The target is a helix-turn-helix domain-containing protein from Bradyrhizobium: MMRRANEIDGIIGANLRFYRLMREMTQEQLGLAVGLSFQQIQKYEKALNRVAVSTLLDISKALDIPMVLFWTERQSAQSVTLEGREAQLPDAF

The starting antibody Fv, with its heavy chain (HC) and light chain (LC) each numbered sequentially, is: VH: EVQLVESGGGLVQPGGSLRLSCAASEFTLSSGSMSWVRQAPGKGLEWVSVIYRNGSTYYADSVKGRFTISRDNSKNTLYLQMNSLRAEDTGVYYCARLPFLAKGYWGQGTLVTVSS VL: DIQMTQSPSSLSASVGDRVTITCQASQDISDDLNWYQQKPGKAPKLLIFDADKLVTGVPSRFSASGSGTDFTFTISSLQPEDIATYYCHQFSITPKTFGQGTRLEIK

The two are predicted to dock like this:
């Protein structure tokens, strides 16, 4: 039983979803870019499957996000709501 | 303030064509995704098309092959070329900036009526 | 394409009532769902993003929950200004589809 690995997979999944949404990519678009189905991307985001390092590297390139950010814990879930800048990238402020 | 202003709507016969325009101000269209969403009289919202930041385009099945979304970055304007129009294409067409993590912006809409 | 099924299609309620609207996706869309309010003659307004997150400035009587395929939107105490049509909208898979809408009226 890999309790710590499960927690890190959860962080990676949540960050994968966050950065994909920040780049305005659907699960299908990301999957196409890295040779995977949208169902596989969805499973990664839910931490139902572990993401191989080589796959995570491909994803980081597709999203143009430094790979380290996928396992770096962001602020609490409220940071997306409270710091509207990350959750809401204003189009013309 | 960000503004999206649609134009080009009007009355057209079935089989005809129209080109809708959406002029953006205080916002660079190419910095994010842009969508067309329509609404038939008394009906719900129907997503029509999107052009993403990288230029990829997607269409609802009901319009695929007949409508073309495009943008002109020098004029900061989004377009929807509508060909082979049908009565069921009648409705108000909204230009929308619908980012996934922000509230976005909608224009006021332009009416397209397709009838004999 | 993902079909989004909203229930009910319309409903009447009294001021102060708790109102619940549901939205069901034909496939798992995770949390990739927004809720919009559209008042007559106006463009839609985003109320809830990311399944359950309230847009800044939206009254706290609005809330939502759900993940995967089953989503719920709630007005805890209906106000007269809440007369509108409400839509769910998925953005997990292109084409990004709307529910058919729920028209809310005051008795």
């Amino acid at each position: 039983m890999m309790r710590r690995a499960n927690e890190i997979d959860g962080i990676i999944g949540a960050n994968l979803r966050f950065y994909r949404l920040m780049r305005e990519m659907t699960q299908e678009q990301l999957g196409l870019a890295v040779g995977l189905s949208f169902q596989q991307i969805q499973k990664y985001e839910k931490a139902l499957n572990r993401v191989a390092v080589s796959t995570l590297l491909d994803i980081s390139k597709a999203l143009d996000i430094p790979m380290v950010l996928f396992w770096t814990e962001r602020q609490s879930a409220q940071s997306v709501t409270l710091e509207g800048r990350e959750a809401q990238l204003p189009d013309a402020f | 303030e960000v503004q999206l202003v649609e134009s080009g709507g009007g009355l057209v016969q079935p089989g005809g064509s129209l080109r809708l325009s959406c002029a953006a101000s205080e916002f660079t269209l190419s910095s994010g995704s842009m969508s067309w969403v329509r609404q038939a009289p008394g009906k719900g919202l129907e997503w029509v098309s999107v052009i993403y930041r990288n230029g990829s385009t997607y269409y609802a099945d009901s319009v695929k092959g007949r409508f073309t979304i495009s943008r002109d970055n020098s004029k900061n304007t989004l377009y929807l070329q509508m060909n082979s129009l049908r009565a069921e294409d009648t409705g108000v067409y909204y230009c929308a900036r619908l980012p996934f993590l922000a509230k976005g912006y909608w224009g006021q809409g332009t009416l397209v009526t397709v009838s004999s | 394409d993902i079909q989004m099924t909203q229930s009910p299609s319309s409903l009447s309620a009294s001021v102060g009532d708790r109102v619940t609207i549901t939205c069901q996706a034909s496939q798992d869309i995770s949390d990739d769902l927004n809720w919009y309010q559209q008042k007559p003659g106006k463009a839609p307004k985003l109320l809830i993003f990311d399944a359950d997150k309230l847009v800044t400035g939206v009254p706290s009587r609005f809330s939502a929950s759900g993940s995967g395929t089953d989503f719920t939107f709630t007005i805890s105490s209906l106000q007269p200004e809440d007369i509108a049509t409400y839509y769910c909208h998925q953005f997990s898979i292109t084409p990004k589809t709307f529910g058919q809408g729920t028209r809310l009226e005051i008795k």

Every structure and effect described here is a prediction, and none rests on a measurement.

The first mutant combines HC S33A, Y58T and A102D with LC S92A. HC S33 and LC S92 hydrogen-bond to target E24 and Q27 respectively, through both backbone and side chain, while HC Y58 rests against target Q29 and HC A102 grazes target A87 and L89. The modelled interface improves, and this becomes the template for further mutations. Both alanines keep the backbone hydrogen bonds, suggesting that the serine hydroxyls are dispensable. HC T58 hardly reaches target Q29, and HC D102 has no lasting partner. The pose shifts, moving HC F100 onto target F18 and M22 and breaking the salt bridge from HC R97 to target E24, so no single mutation can take the credit.

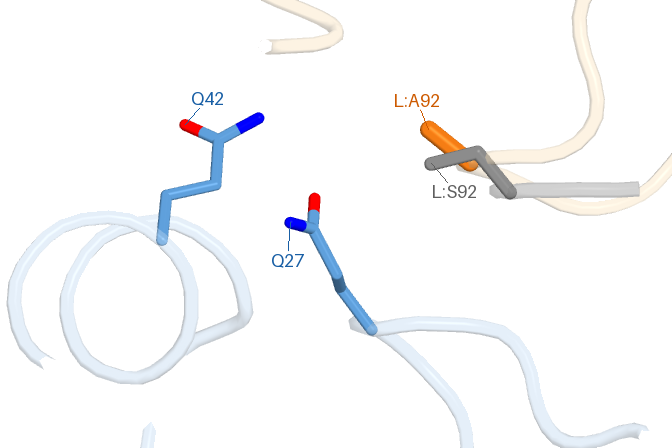
LC S92A near target Q27 and Q42, with the old side chain gray, the new one orange and target residues blue. Throughout, dashed lines are the polar contacts of just the one model drawn; the text follows the consensus of the predictions, so the two can differ.

HC N54D changes a CDR-H2 asparagine that has no persistent contact with the target. Predicted binding is sharply reduced, and no reliable pose emerges. The added negative charge may matter, but the contacts do not explain the loss.

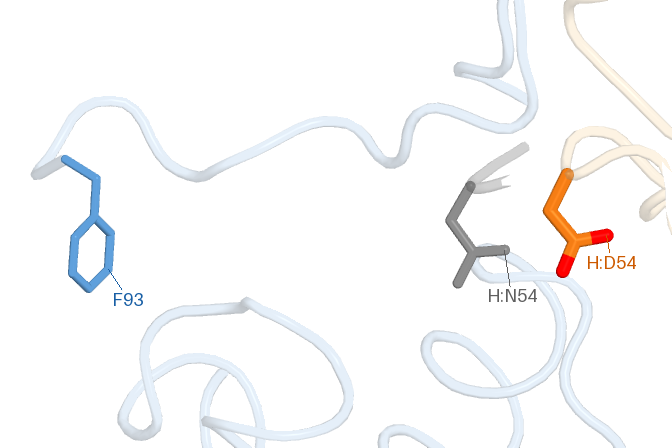
HC N54D, shown with target F93.

LC D32N neutralizes a CDR-L1 aspartate that forms salt bridges with target R17 and R20. This is expected to hurt, and the docking becomes uncertain. Asparagine is almost the same size as aspartate, so the arginines probably need the charge itself.

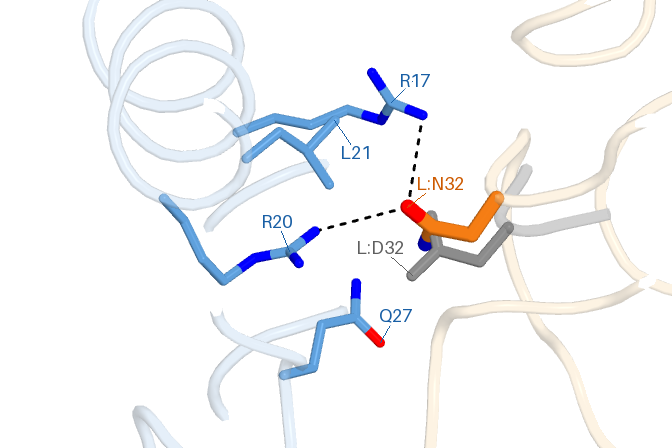
LC D32N with target R17, R20, L21 and Q27.

Next come HC G32H, Y52R and P99Y with LC S30N. HC Y52 hydrogen-bonds to target Q29 and LC S30 to target Q27, while HC G32 and P99 brush target E24 and R85. The mutant comes out far behind in the prediction, without a settled pose. Lost hydrogen bonds could be responsible, as could replacing a glycine and a proline that may shape their loops.

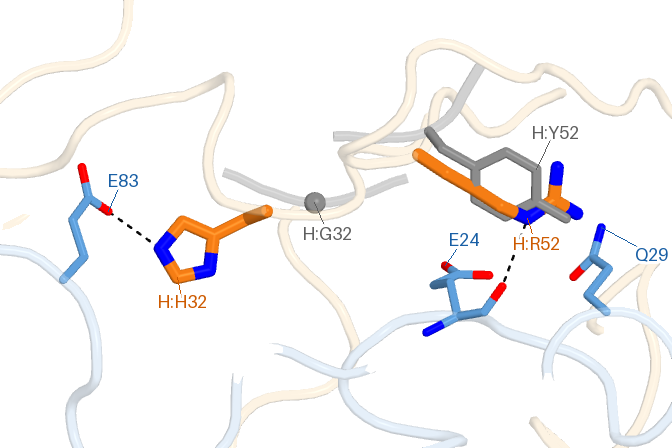
HC Y52R and G32H with target E24, Q29 and E83.

HC S31D and R53E, together with LC A92R and K96S, redistribute charge. HC S31 lightly touches target R85 and E86, HC R53 sits near the like-charged target R23, LC A92 bonds to the backbone of target Q27, and LC K96 skims target T26. The modelled interface deteriorates badly, leaving no trustworthy contacts. Any benefit from placing an acid near target R23 is apparently outweighed.

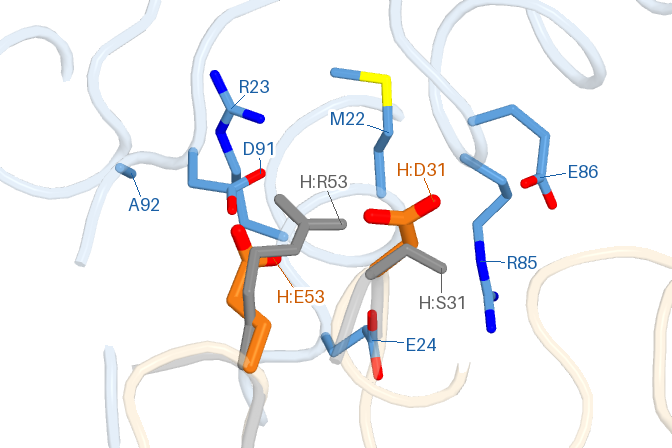
HC R53E and S31D overlaid on the template's pose, with target R23, E24, R85 and E86.

Another mutant joins HC Y52E and F100Y to LC D32N and T94L. HC Y52 bonds to target Q29, and HC F100 lies against target F18, L21, M22 and R85. LC D32 pairs with target R17 and R20, and LC T94 grazes target T26, E28 and Q29. Predicted binding is greatly reduced, and the pose is unresolved. LC D32N, unfavorable alone, probably contributes, but the other mutations cannot be judged separately.

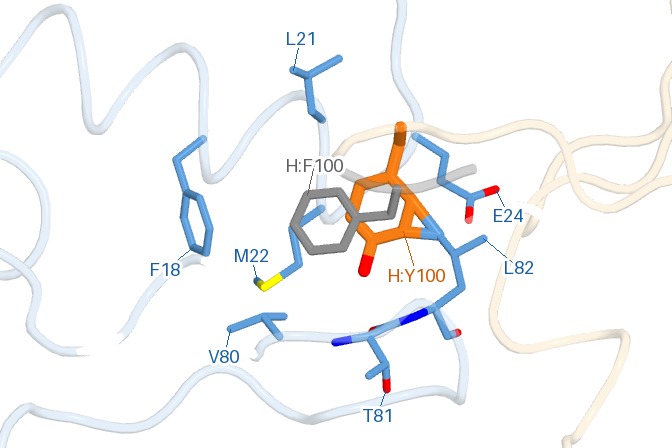
HC F100Y with target F18, L21, M22 and E24.

HC G32R, N54Y and F100W arrive with LC I29M. Only HC F100 is substantially engaged, on the target's hydrophobic patch. HC G32 and LC I29 just reach target E24 and Q42, and HC N54 is free. The combination is expected to hurt considerably, and the Fv cannot be placed with confidence. Crowding by the larger HC side chains is one possible cause.

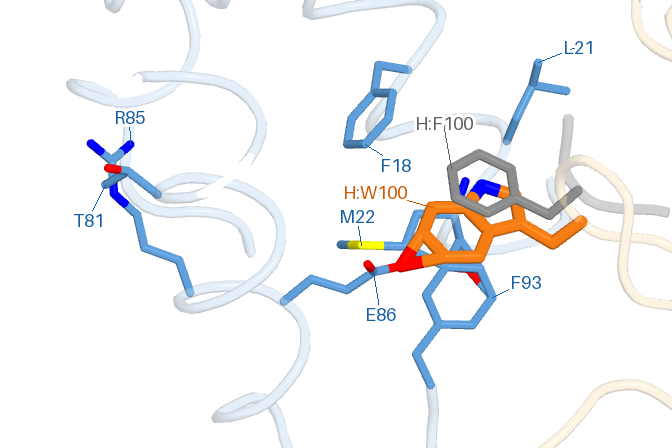
HC F100W with target F18, L21, M22 and R85.

LC T94D puts an acid in CDR-L3, where threonine makes only glancing contact with target T26, E28 and Q29. Predicted binding is greatly improved, and this becomes the template. LC D94 makes a backbone hydrogen bond with target E28. Elsewhere, HC R97 regains its salt bridge to target E24, HC R53 settles against target R23, and HC S56 replaces HC Y52 in hydrogen-bonding to target Q29. Charge attraction cannot explain an aspartate beside a glutamate, so the gain more likely comes from hydrogen-bond geometry near the start of this target helix and a better-seated HC.

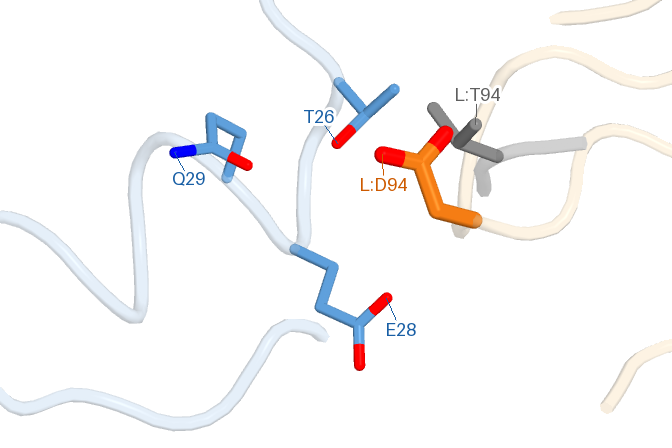
LC T94D with target T26, E28 and Q29.

HC Y52L, R97N and F100E are then combined with LC A92R. HC Y52 leans on target T26 and Q29, HC R97 pairs with target E24, HC F100 covers target F18, L21 and M22, and LC A92 bonds to the backbone of target Q27 and E28. This mutant falls far behind in the prediction and has no dependable pose. Removing a salt bridge while pushing a carboxylate onto a hydrophobic patch is plausibly costly.

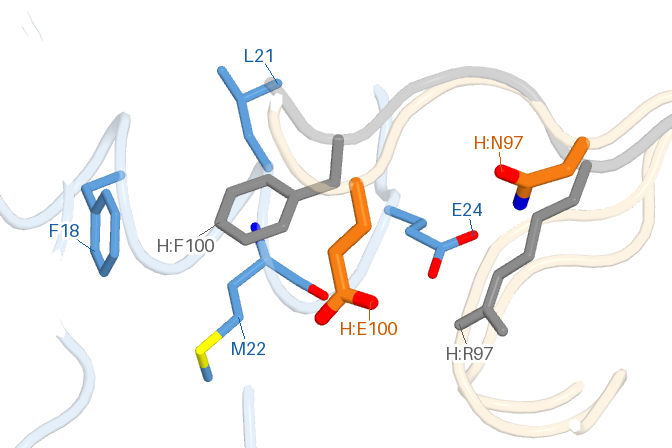
HC F100E and R97N superposed on the template's pose, with target F18, L21, M22 and E24.

HC A33R and S56T accompany LC I93L and D94Q. HC A33, HC S56 and LC D94 hydrogen-bond to target E24, Q29 and E28 respectively, and LC I93 nestles against target E28 and F38. The modelled interface deteriorates severely, and its geometry is uncertain. Arginine may not fit at HC 33, and glutamine may undo the gain from LC D94.

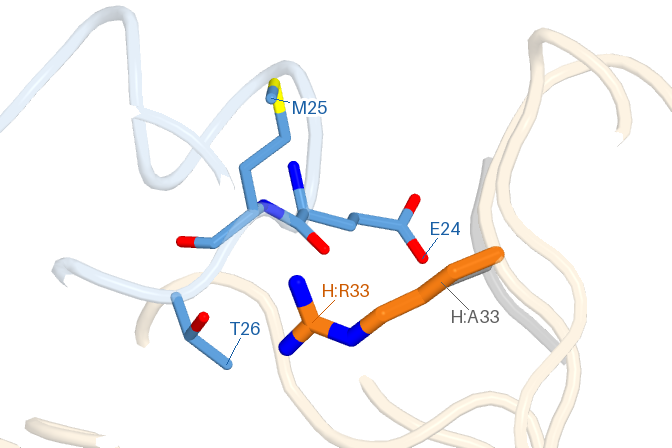
HC A33R laid onto the template's pose, with target E24, M25 and T26.

HC G32A comes with LC A92G, I93P and D94Y. The HC glycine skims target E24, while the consecutive LC residues hold target Q27, E28 and F38. Predicted binding is much reduced, with no clear docking. Glycine loosens a backbone and proline restricts it, so together they could distort this hydrogen-bonded stretch, which also loses its aspartate.

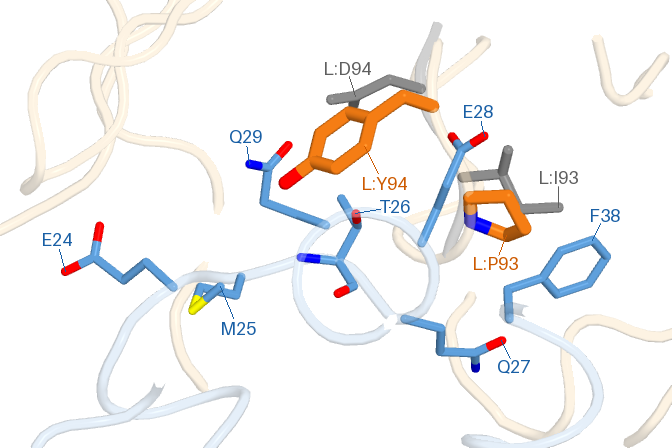
LC D94Y and I93P on the template's pose, with target Q27, E28, Q29 and F38.

HC A33H and F100W are paired with LC D32Y and D94N. HC A33 and LC D94 make backbone hydrogen bonds with target E24 and E28, HC F100 occupies the hydrophobic patch, and LC D32 engages target R17 and R20. The set is expected to hurt greatly and yields no convincing pose. Losing the LC D32 charge is a likely factor, perhaps compounded by the bulkier rings.

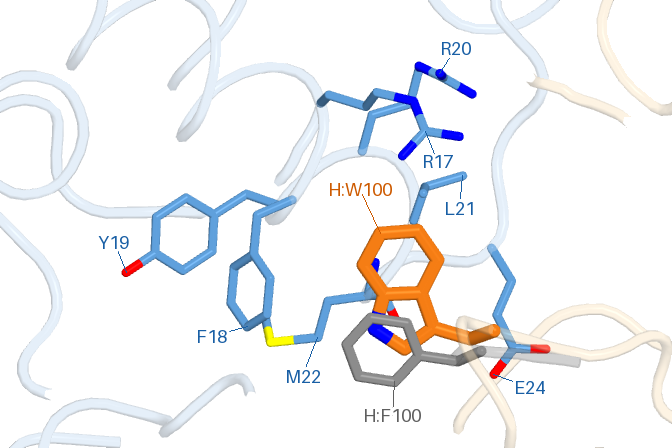
HC F100W overlaid on the template's pose, with target F18, L21 and M22.

HC S56K and F100Y are paired with LC D31N and A92V. HC S56 bonds to target Q29, and HC F100 covers target F18, L21 and M22. Backbone hydrogen bonds link LC D31 to target R17 and LC A92 to target Q27 and E28. The mutant comes out ahead in the prediction and becomes the template.

HC Y100 now lies against target L21, E24 and M25 and hydrogen-bonds to the E24 backbone. LC N31 and V92 preserve the backbone bonds, and the valine adds packing against target Q27 and F38. These gains seem to outweigh the losses: HC K56 only brushes target Q29 and L32, LC D32 drops a hydrogen bond to target Q27, LC F91 eases off target L21, and LC D94 nears the charge of target E28. No mutation is isolated here, but HC F100Y is evidently acceptable in this company.

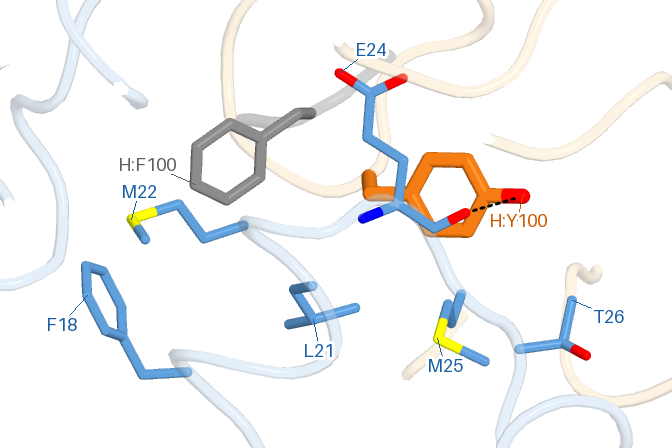
HC F100Y with target F18, L21, M22, E24 and M25.

HC Y52G and R97Q with LC D28G and F91V all shorten side chains. HC Y52 contacts target Q29, HC R97 pairs with target E24 and touches L82, LC D28 engages target Q42 and K46, and LC F91 grazes target L21 and T26. The modelled interface deteriorates markedly, with no well-defined pose. Removing the salt bridges to target E24 and K46 is a reasonable explanation.

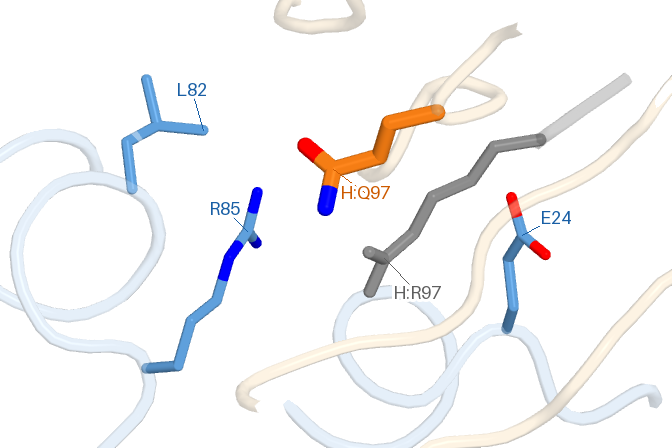
HC R97Q with target E24, L82 and R85.

HC S31Y, T58N and Y105N are tried with LC D28S. HC S31 and Y105 rest on target E86 and L82, HC T58 just reaches target Q29, and LC D28 bonds to target Q42 and pairs with K46. Predicted binding is strongly reduced, and the placement is unreliable. The missing LC D28 charge is again a suspect, though lost aromatic packing may matter too.

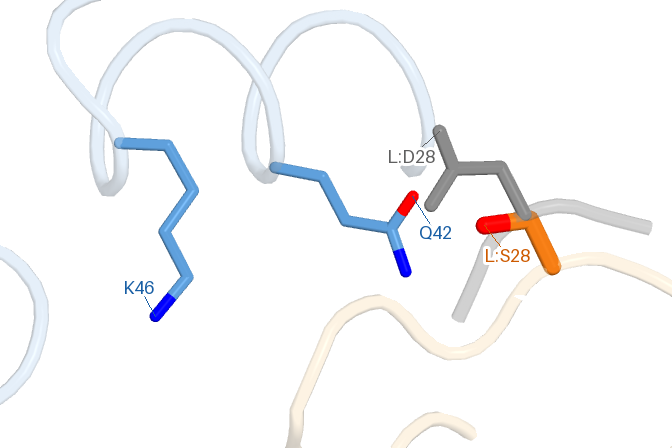
LC D28S with target Q42 and K46.

The best design carries HC S33A, S56K, Y58T, F100Y and A102D with LC D31N, S92V and T94D. It comes out far ahead of the start in the prediction, with a confidently modelled interface, and its sequence is: VH: EVQLVESGGGLVQPGGSLRLSCAASEFTLSSGAMSWVRQAPGKGLEWVSVIYRNGKTTYADSVKGRFTISRDNSKNTLYLQMNSLRAEDTGVYYCARLPYLDKGYWGQGTLVTVSS VL: DIQMTQSPSSLSASVGDRVTITCQASQDISNDLNWYQQKPGKAPKLLIFDADKLVTGVPSRFSASGSGTDFTFTISSLQPEDIATYYCHQFVIDPKTFGQGTRLEIK

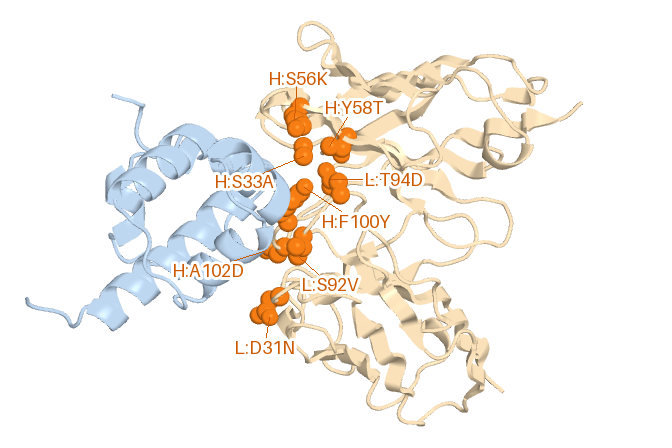
The whole final complex, with the target pale blue, the binder pale orange and side chains that differ from the start as orange spheres.

For this target, the predictions favor LC acids facing its basic residues: LC D32 at target R17 and R20, LC D50 at target R17, and LC D28 at target K46. Of these, only LC D32 is tested alone. They also favor a CDR-L3 that hydrogen-bonds along target Q27 and E28, with compact aliphatic residues at LC 92 and 93 against target F38 and aspartate at LC 94, the clearest single gain.

On the HC, the favored arrangement surrounds target E24 with a small residue at 33, arginine at 97, and tyrosine or phenylalanine at 100 covering neighboring target L21. Neutralizing LC D32 or placing aspartate at HC 54 is expected to hurt. More tentatively, since the evidence comes from combined mutations, the predictions argue against bulk at HC 32 and 33, replacing HC Y52, tryptophan or glutamate at HC 100, arginine at LC 92, and removing the charge of HC R97 or LC D28.